# Side-chain replacements in a minibinder against gluconokinase

## The target surface

The binder covered a mostly helical patch on a gluconokinase from Roseobacteraceae. Prolines, alanines, a tryptophan and a methionine gave this surface its nonpolar character, with acidic side chains, lysines and histidines among and around them. The binder was a 66-residue miniprotein with three helices.

Target sequence: MAEPLLLVVMGVSASGKSTLARRLAERLGLPFIEGDTCHPPENIAWMEAGHPLDDEMRKPFLKAVGEALRTGRKDGTGACVAASVLKRAYRDQVRQAAGSHVTFVHLAPDADTLRERISGRTGHFMPPSLLDSQLATLEPLEPDEGGLTLSDLAPAEAHVETTLDWLRASGSEIPQD

Starting binder sequence: QLDPGTFSPEARAYFREQFALRRAGRPTDGRFRERVIAFADSKNPEIRAQFKAFLVEYAYLSAADR

In silico complex, binder last:
């Protein structure tokens, strides 16, 4: 029996992860979920007050991301989520709450390349100090996590094709139509 | 009306109501943001800690209601 695909596209805020995730969801016929919508309003209010989240405040967010994936599994629709989940511990919490295998794709252009070339495909960019902070937090996908890392500078369409090819090669069921 | 020197039962009820409105996609009180800032930055560190713990607990319970 083929299981529905549960996909998380991760990366720092300026990586283009939401663009890639949305296009993958469209091509794969998966519901797209912007991870930021999984924050409870309490987290949003705390950050709007100028305070960074800590790991306790991330727990309900990470649980909500995992529950969205779990719903996609139980409904048979799958799901594609764009969420930074920069640390291994955050990814493990998402996997635990999903209760099933979750495929992670890390959109990870080199920091120097990103700084030198552009602020992003949409023309959006972040202050250098915020980028440095996210890069310092980032723990790349480890070999035992079984995900895909996209580190080359390429258009989103090329990354979509690379990801689709990789999913096919790994035996993942790709929804039709 | 709400004093950030005390995280009173009235303050707790106010914030529960306002966060419930946001969760439902409805407008919050016009002073909601100011009041969040006032409690998050209370001069009393015990109140800052109580408010943060309240936010964490309420957010977690809401996530578990699915």

All structures and binding effects described here were predicted by computation, and none was measured in an experiment.

In the starting model, binder helix 1 lay over target P41, E42 and A45. Helix 2 met target A45, W46, A49 and H51, while helix 3 ran from target E42 and W46 across M57 to P60. At each step, a script made one or two replacements in the template, meaning the best design so far, and the variant was compared with that template.

## Helix 1 and the charged contacts

Step 1 replaced F with N at position 19 of binder helix 1, and the variant was expected to be a much weaker binder. F19 had rested against target P41, E42 and A45. With asparagine there, no reliable bound arrangement emerged. A short polar amide probably could not cover the proline ring and alanine methyl group as the aromatic ring had. The starting design remained the template.

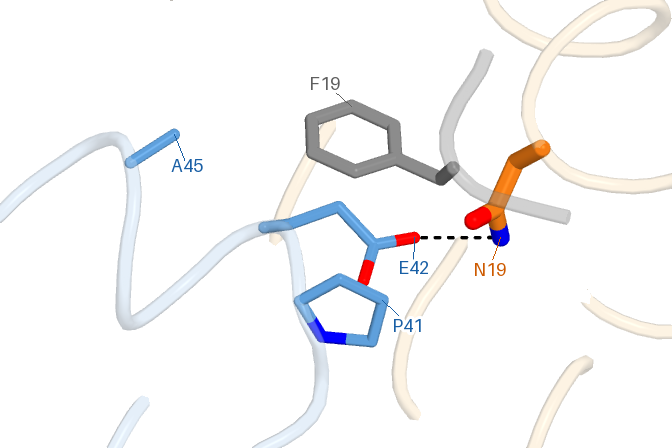
F to N at binder position 19 beside target P41, E42 and A45, with the old side chain in gray, the new one in orange and target residues in blue. Each close-up shows one of several predicted models, with close polar atoms joined by dashes; the text counts only contacts that most of the models share.

Step 2 combined R to W at position 22 in helix 1 with K to R at position 52 in helix 3. Predicted affinity was far lower, and the pair was discarded. Binder R22 had lain against target P41 and formed a salt bridge with E48. Binder K52 had touched target W46 and M57 while pairing with D54. The variant could not be placed on the target with confidence. Tryptophan lacks the charge for a salt bridge, and arginine presents its charge on a bulkier group than lysine does, so either replacement could have been responsible.

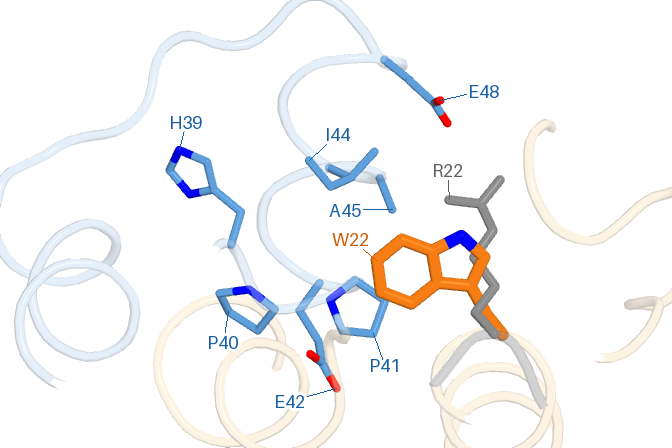
R to W at binder position 22, laid onto the earlier design's pose near target P41, E42, A45 and E48.

## The edges of helices 2 and 3

In step 3, D to R at position 65, near the end of binder helix 3, was predicted to be helpful. Neither side chain made a steady contact with the target, so the contacts did not explain the gain. A more positive binder might suit this rather acidic surface, but that was only a conjecture. R65 entered the template.

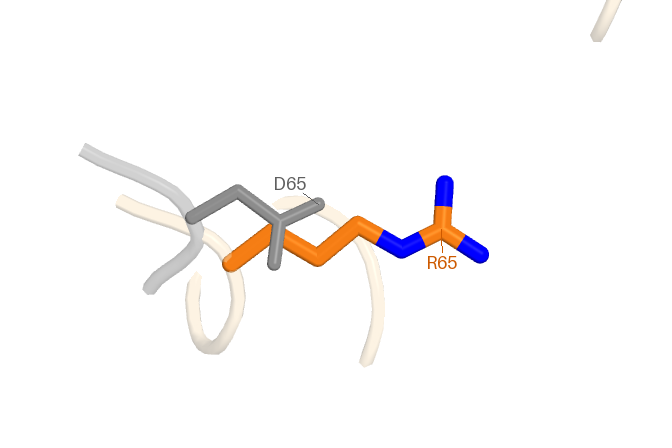
D to R at binder position 65, with no target residue close enough to be drawn.

Step 4 changed I to Q at position 37 of helix 2, and predicted affinity was higher. The isoleucine had simply leaned on target A49. Glutamine kept that contact and added a hydrogen bond to the backbone of the same residue. Its amide probably suited the end of a target helix, where backbone groups are often free to accept a partner. Q37 was carried forward.

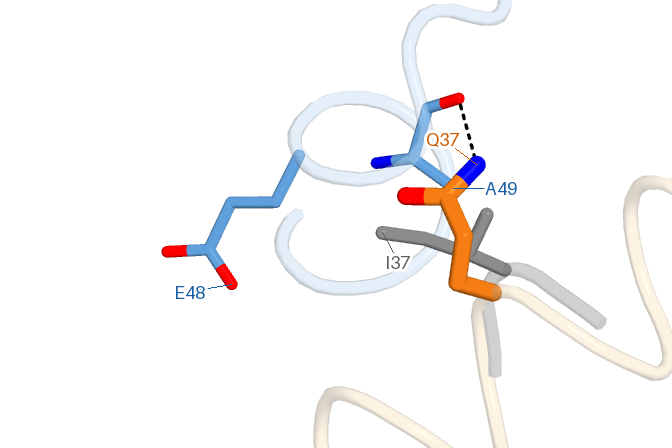
I to Q at binder position 37 next to target E48 and A49.

With R to Y at position 33 of helix 2, the variant of step 5 was expected to be a weaker binder. In the template, R33 formed a salt bridge with target E48. Tyrosine instead lay against E48 and hydrogen-bonded to its backbone, and binder K52 gained contact with target D54 and M57. These additions apparently did not make up for the lost charge pair. R33 was retained.

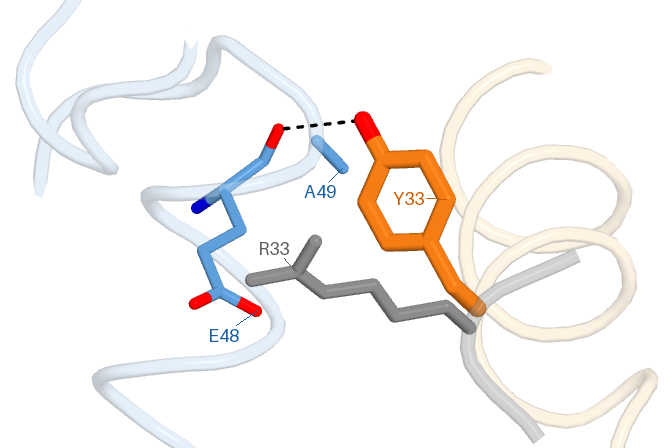
R to Y at binder position 33 next to target E48 and A49.

Step 6, A to L at position 64 of helix 3, was predicted to be harmless but brought no gain. Both side chains only grazed target K63, although binder K52 picked up a contact with target M57. The larger side chain seemed to find little to bury at this edge, and the template kept its alanine.

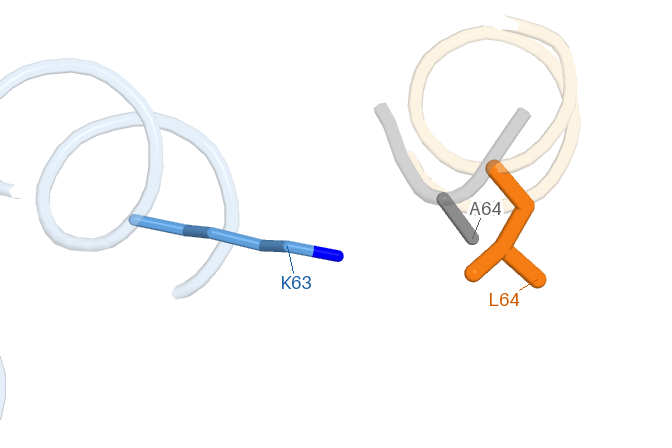
A to L at binder position 64 near target K63.

## The nonpolar surface around target W46 and P60

Step 7 replaced L with N at position 55 of helix 3, which was predicted to be very harmful. L55 had sat against target E42 and W46 in the middle of the interface, and the variant yielded no dependable complex. Asparagine is close to leucine in size, but its amide is costly to bury without hydrogen-bond partners. The position therefore appeared to need a nonpolar side chain, and L55 stayed.

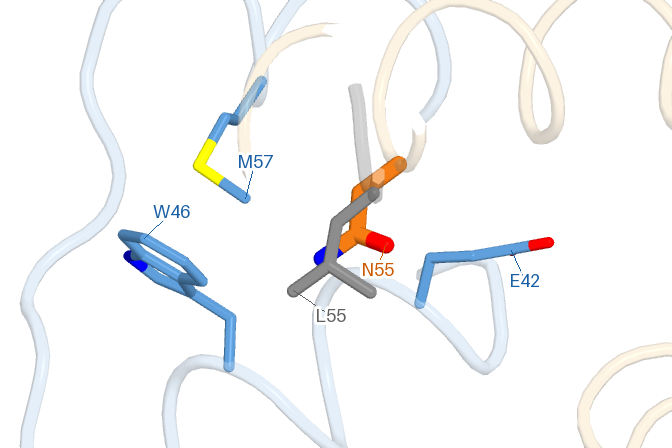
L to N at binder position 55 among target E42, W46 and M57.

Step 8 paired V to F at position 36 in helix 2 with A to L at position 63 in helix 3. The result was expected to be a stronger binder. Binder V36 had reached only target A45, whereas F36 spread over A45, W46 and A49. Binder A63 had touched target P60, and L63 extended this contact to target K63 and A64. Elsewhere, binder F32 met target A45, K52 met target M57, and Y60 met target K63. Both larger side chains plausibly buried more nonpolar surface, though this step could not divide the credit. Both joined the template.

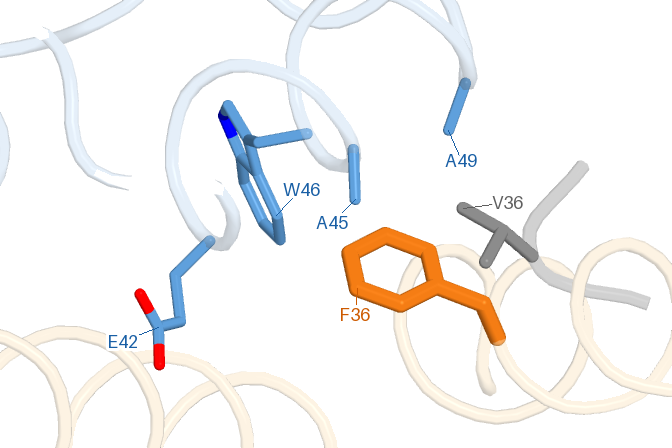
V to F at binder position 36 against target E42, A45, W46 and A49.

## Target E42 and the neighboring surface

In step 9, R to E at position 23 of helix 1 gave a far lower predicted affinity. R23 had touched target P41 and formed a salt bridge with E42. Glutamate still reached P41 but placed a negative charge close to E42. Binder Y58 settled against E42, while binder F19 lost target A45 and binder L63 lost target P60. In this template, exchanging attraction for repulsion seemed to disturb the wider interface. The replacement was not kept.

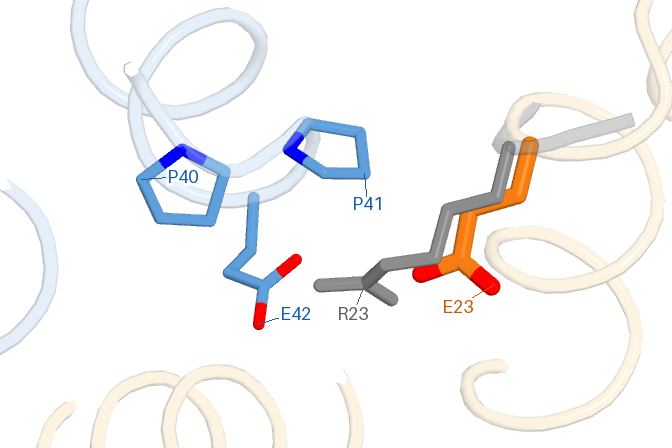
R to E at binder position 23 near target P40, P41 and E42.

Step 10 changed Y to D at position 58 of helix 3 and left predicted affinity about the same. The tyrosine had only brushed target E42. Aspartate lay against that residue, bringing like charges together without an evident net penalty. Binder R23, still present as a partner for E42, may have softened the repulsion. The template was unchanged.

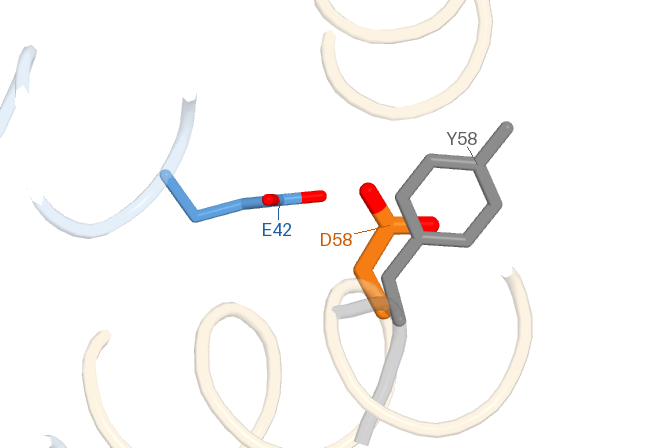
Y to D at binder position 58 beside target E42.

F to L at position 36, in step 11, was predicted to be harmful. Leucine held on to target A45 but gave up W46 and A49, and binder F32 also lost its contact with A45. This single replacement supported a contribution from the phenylalanine introduced in step 8. Nonpolar character alone was apparently insufficient without the reach and flat face of the ring, and F36 was retained.

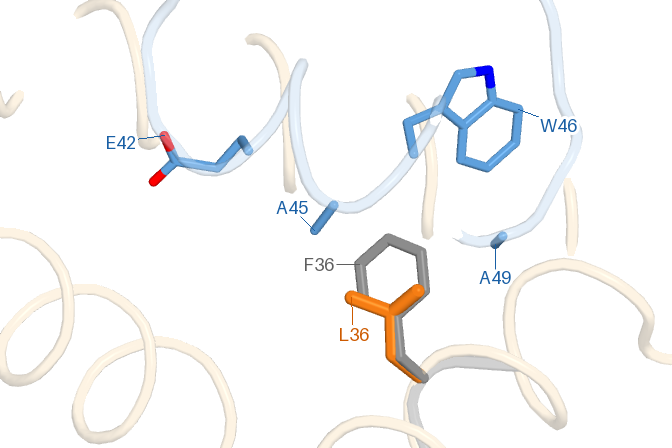
F to L at binder position 36 against target E42, A45, W46 and A49.

Step 12 made R to E at position 23 and Y to D at position 58 together, and the variant was expected to be a stronger binder. Binder E23 stayed against target P41, with no salt bridge to E42 but also without the close approach of like charges seen in step 9. D58 lay against target E42, as in step 10, despite their shared charge. Binder S62 newly touched target P41 and hydrogen-bonded to E42, while binder Y60 lost target K59 and binder L63 lost target K63.

Separately, one replacement had been very harmful in the predictions and the other neutral, so the gain belonged to the combination. Removing both long side chains may have let helix 3 settle differently around E42, although the contacts did not fully explain why more negative charge was accepted there. E23 and D58 were both carried forward.

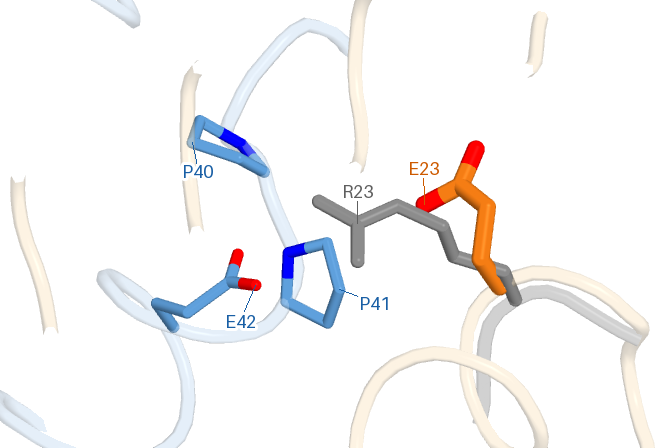
R to E at binder position 23 near target P40, P41 and E42, in the variant that also carried Y to D at position 58.

Step 13 combined E to D at position 23 with S to G at position 62 in helix 3, and the pair was predicted to be harmless, with no advantage. The shorter D23 barely reached target P41. G62 lost the serine's contact with P41 and its hydrogen bond to E42, while binder L63 regained target K63. The serine's hydrogen bond was thus unlikely to be the whole explanation for step 12. The template kept E23 and S62.

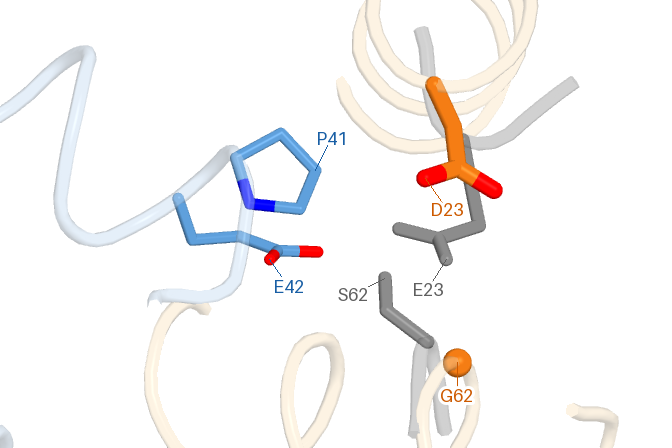
S to G at binder position 62 and E to D at position 23, near target P41 and E42.

## Contacts across helices 2 and 3

In step 14, A to V at position 40 in helix 2 accompanied L to R at position 63 in helix 3. Predicted affinity was much lower. Valine kept the alanine's contact with target W46 and also reached H51. Arginine abandoned the leucine's contacts with target P60 and A64 and lay against target K63, a like charge. Binder S62 also lost target P41. Repulsion and lost nonpolar contact at position 63 offered one explanation, but crowding by the branched valine could not be excluded. Neither replacement was adopted.

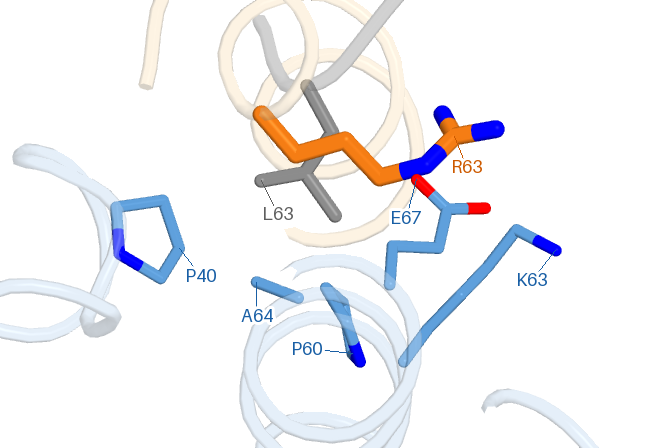
L to R at binder position 63 among target P40, P60, K63, A64 and E67.

Step 15 introduced F to N at position 36 and K to M at position 52, giving what was expected to be a far weaker binder. No credible bound model was obtained. Asparagine removed the ring that had covered target A45, W46 and A49. Methionine could in principle mimic the lysine's hydrocarbon contact with target W46 and M57, but not its salt bridge with D54. The two effects could not be separated, and the template stood.

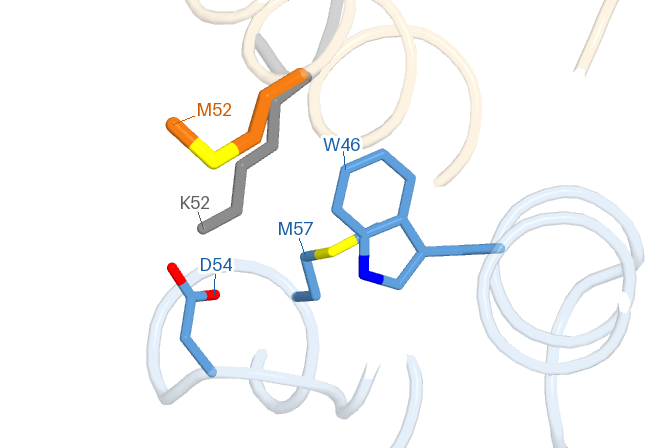
K to M at binder position 52, laid onto the earlier design's pose near target W46, D54 and M57.

D to F at position 58, in step 16, was predicted to be strongly harmful. Phenylalanine still touched target E42 and removed the pairing of like charges. However, binder A59 lost E42, and binder S62 lost both its contact with P41 and its hydrogen bond to E42. Binder Y60 and L63 regained target K59 and K63, respectively, largely reversing the shift of step 12. As in step 9, an aromatic ring at position 58 fared badly alongside E23, perhaps because it kept helix 3 from settling near E42. D58 remained.

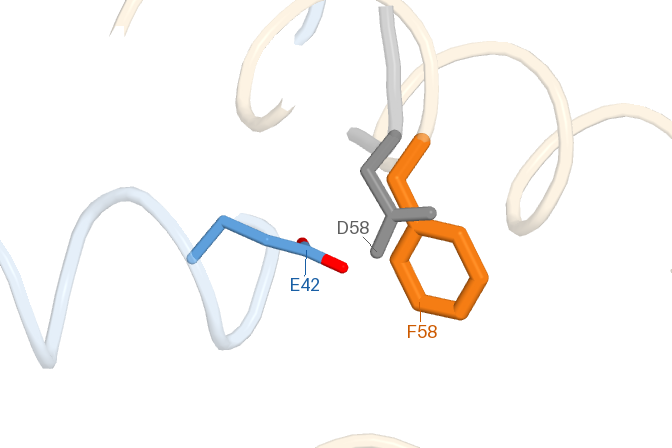
D to F at binder position 58 beside target E42.

Step 17 combined E to R at position 23 with L to E at position 63, and predicted affinity was lower. R23 kept the contact with target P41 and restored the salt bridge to E42. Binder E63 left target P60 and A64 and came near the like-charged target E67. Helix 3 loosened as well, with binder V56, A59 and Y60 losing target M57, P60 and K63, respectively. A charge at position 63 was a plausible cause, but steps 10 and 12 suggested that the return to arginine could also have contributed. The pair was rejected.

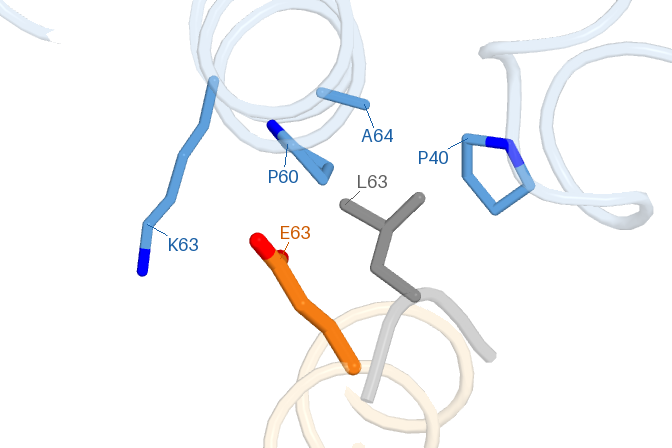
L to E at binder position 63 among target P40, P60, K63 and A64.

In step 18, A to E at position 40 together with D to N at position 58 was predicted to be very harmful. Binder A40 had rested on target W46 and binder D58 on target E42, but the variant's placement on the target was too uncertain to assign contacts. Asparagine is about the size of aspartate, so a long charged glutamate beside the tryptophan seemed the likelier difficulty, although neither replacement was tested alone. The template was left as it was.

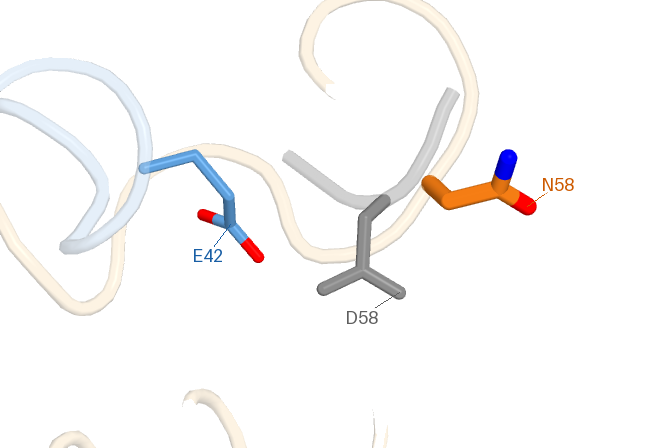
D to N at binder position 58, laid onto the earlier design's pose beside target E42.

## The resulting interface

The best design was the variant from step 12. It differed from the start by R to E at position 23, V to F at 36, I to Q at 37, Y to D at 58, A to L at 63 and D to R at 65. It was expected to be a much stronger binder than the starting design, and its interface was modelled with confidence.

Best binder sequence: QLDPGTFSPEARAYFREQFALREAGRPTDGRFRERFQAFADSKNPEIRAQFKAFLVEDAYLSLARR

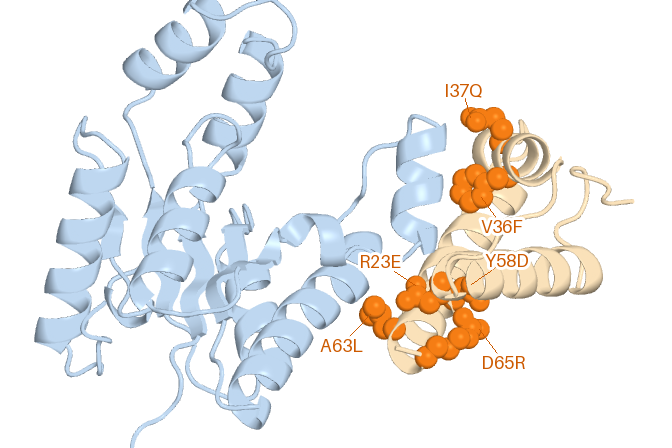
The whole final complex, with the target in pale blue, the binder in pale orange and the side chains that differ from the start as orange spheres.

The predictions favored nonpolar coverage of the center of this site: an aromatic ring at binder position 19 over target P41 and A45, another at 36 across target A45, W46 and A49, and leucine at 55 against target W46. Small alanine at 40 and leucine at 63, the latter over target P60 and A64, also belonged to the preferred set, though they were varied only in pairs. Around this center, the models favored glutamine at 37 for the backbone of target A49 and arginine at 33 for target E48. Arginine at 65 helped for reasons that remained unclear. Binder R22 and K52, paired with target E48 and D54, appeared worth keeping, again on evidence from paired replacements.

The predictions disfavored a small polar side chain at 19 or 55, a smaller residue at 36 and, less certainly, a charge of either sign at 63 or a larger residue at 40. Near target E42, they favored choosing positions 23 and 58 together: glutamate at 23 did well with aspartate at 58 and poorly with an aromatic ring there.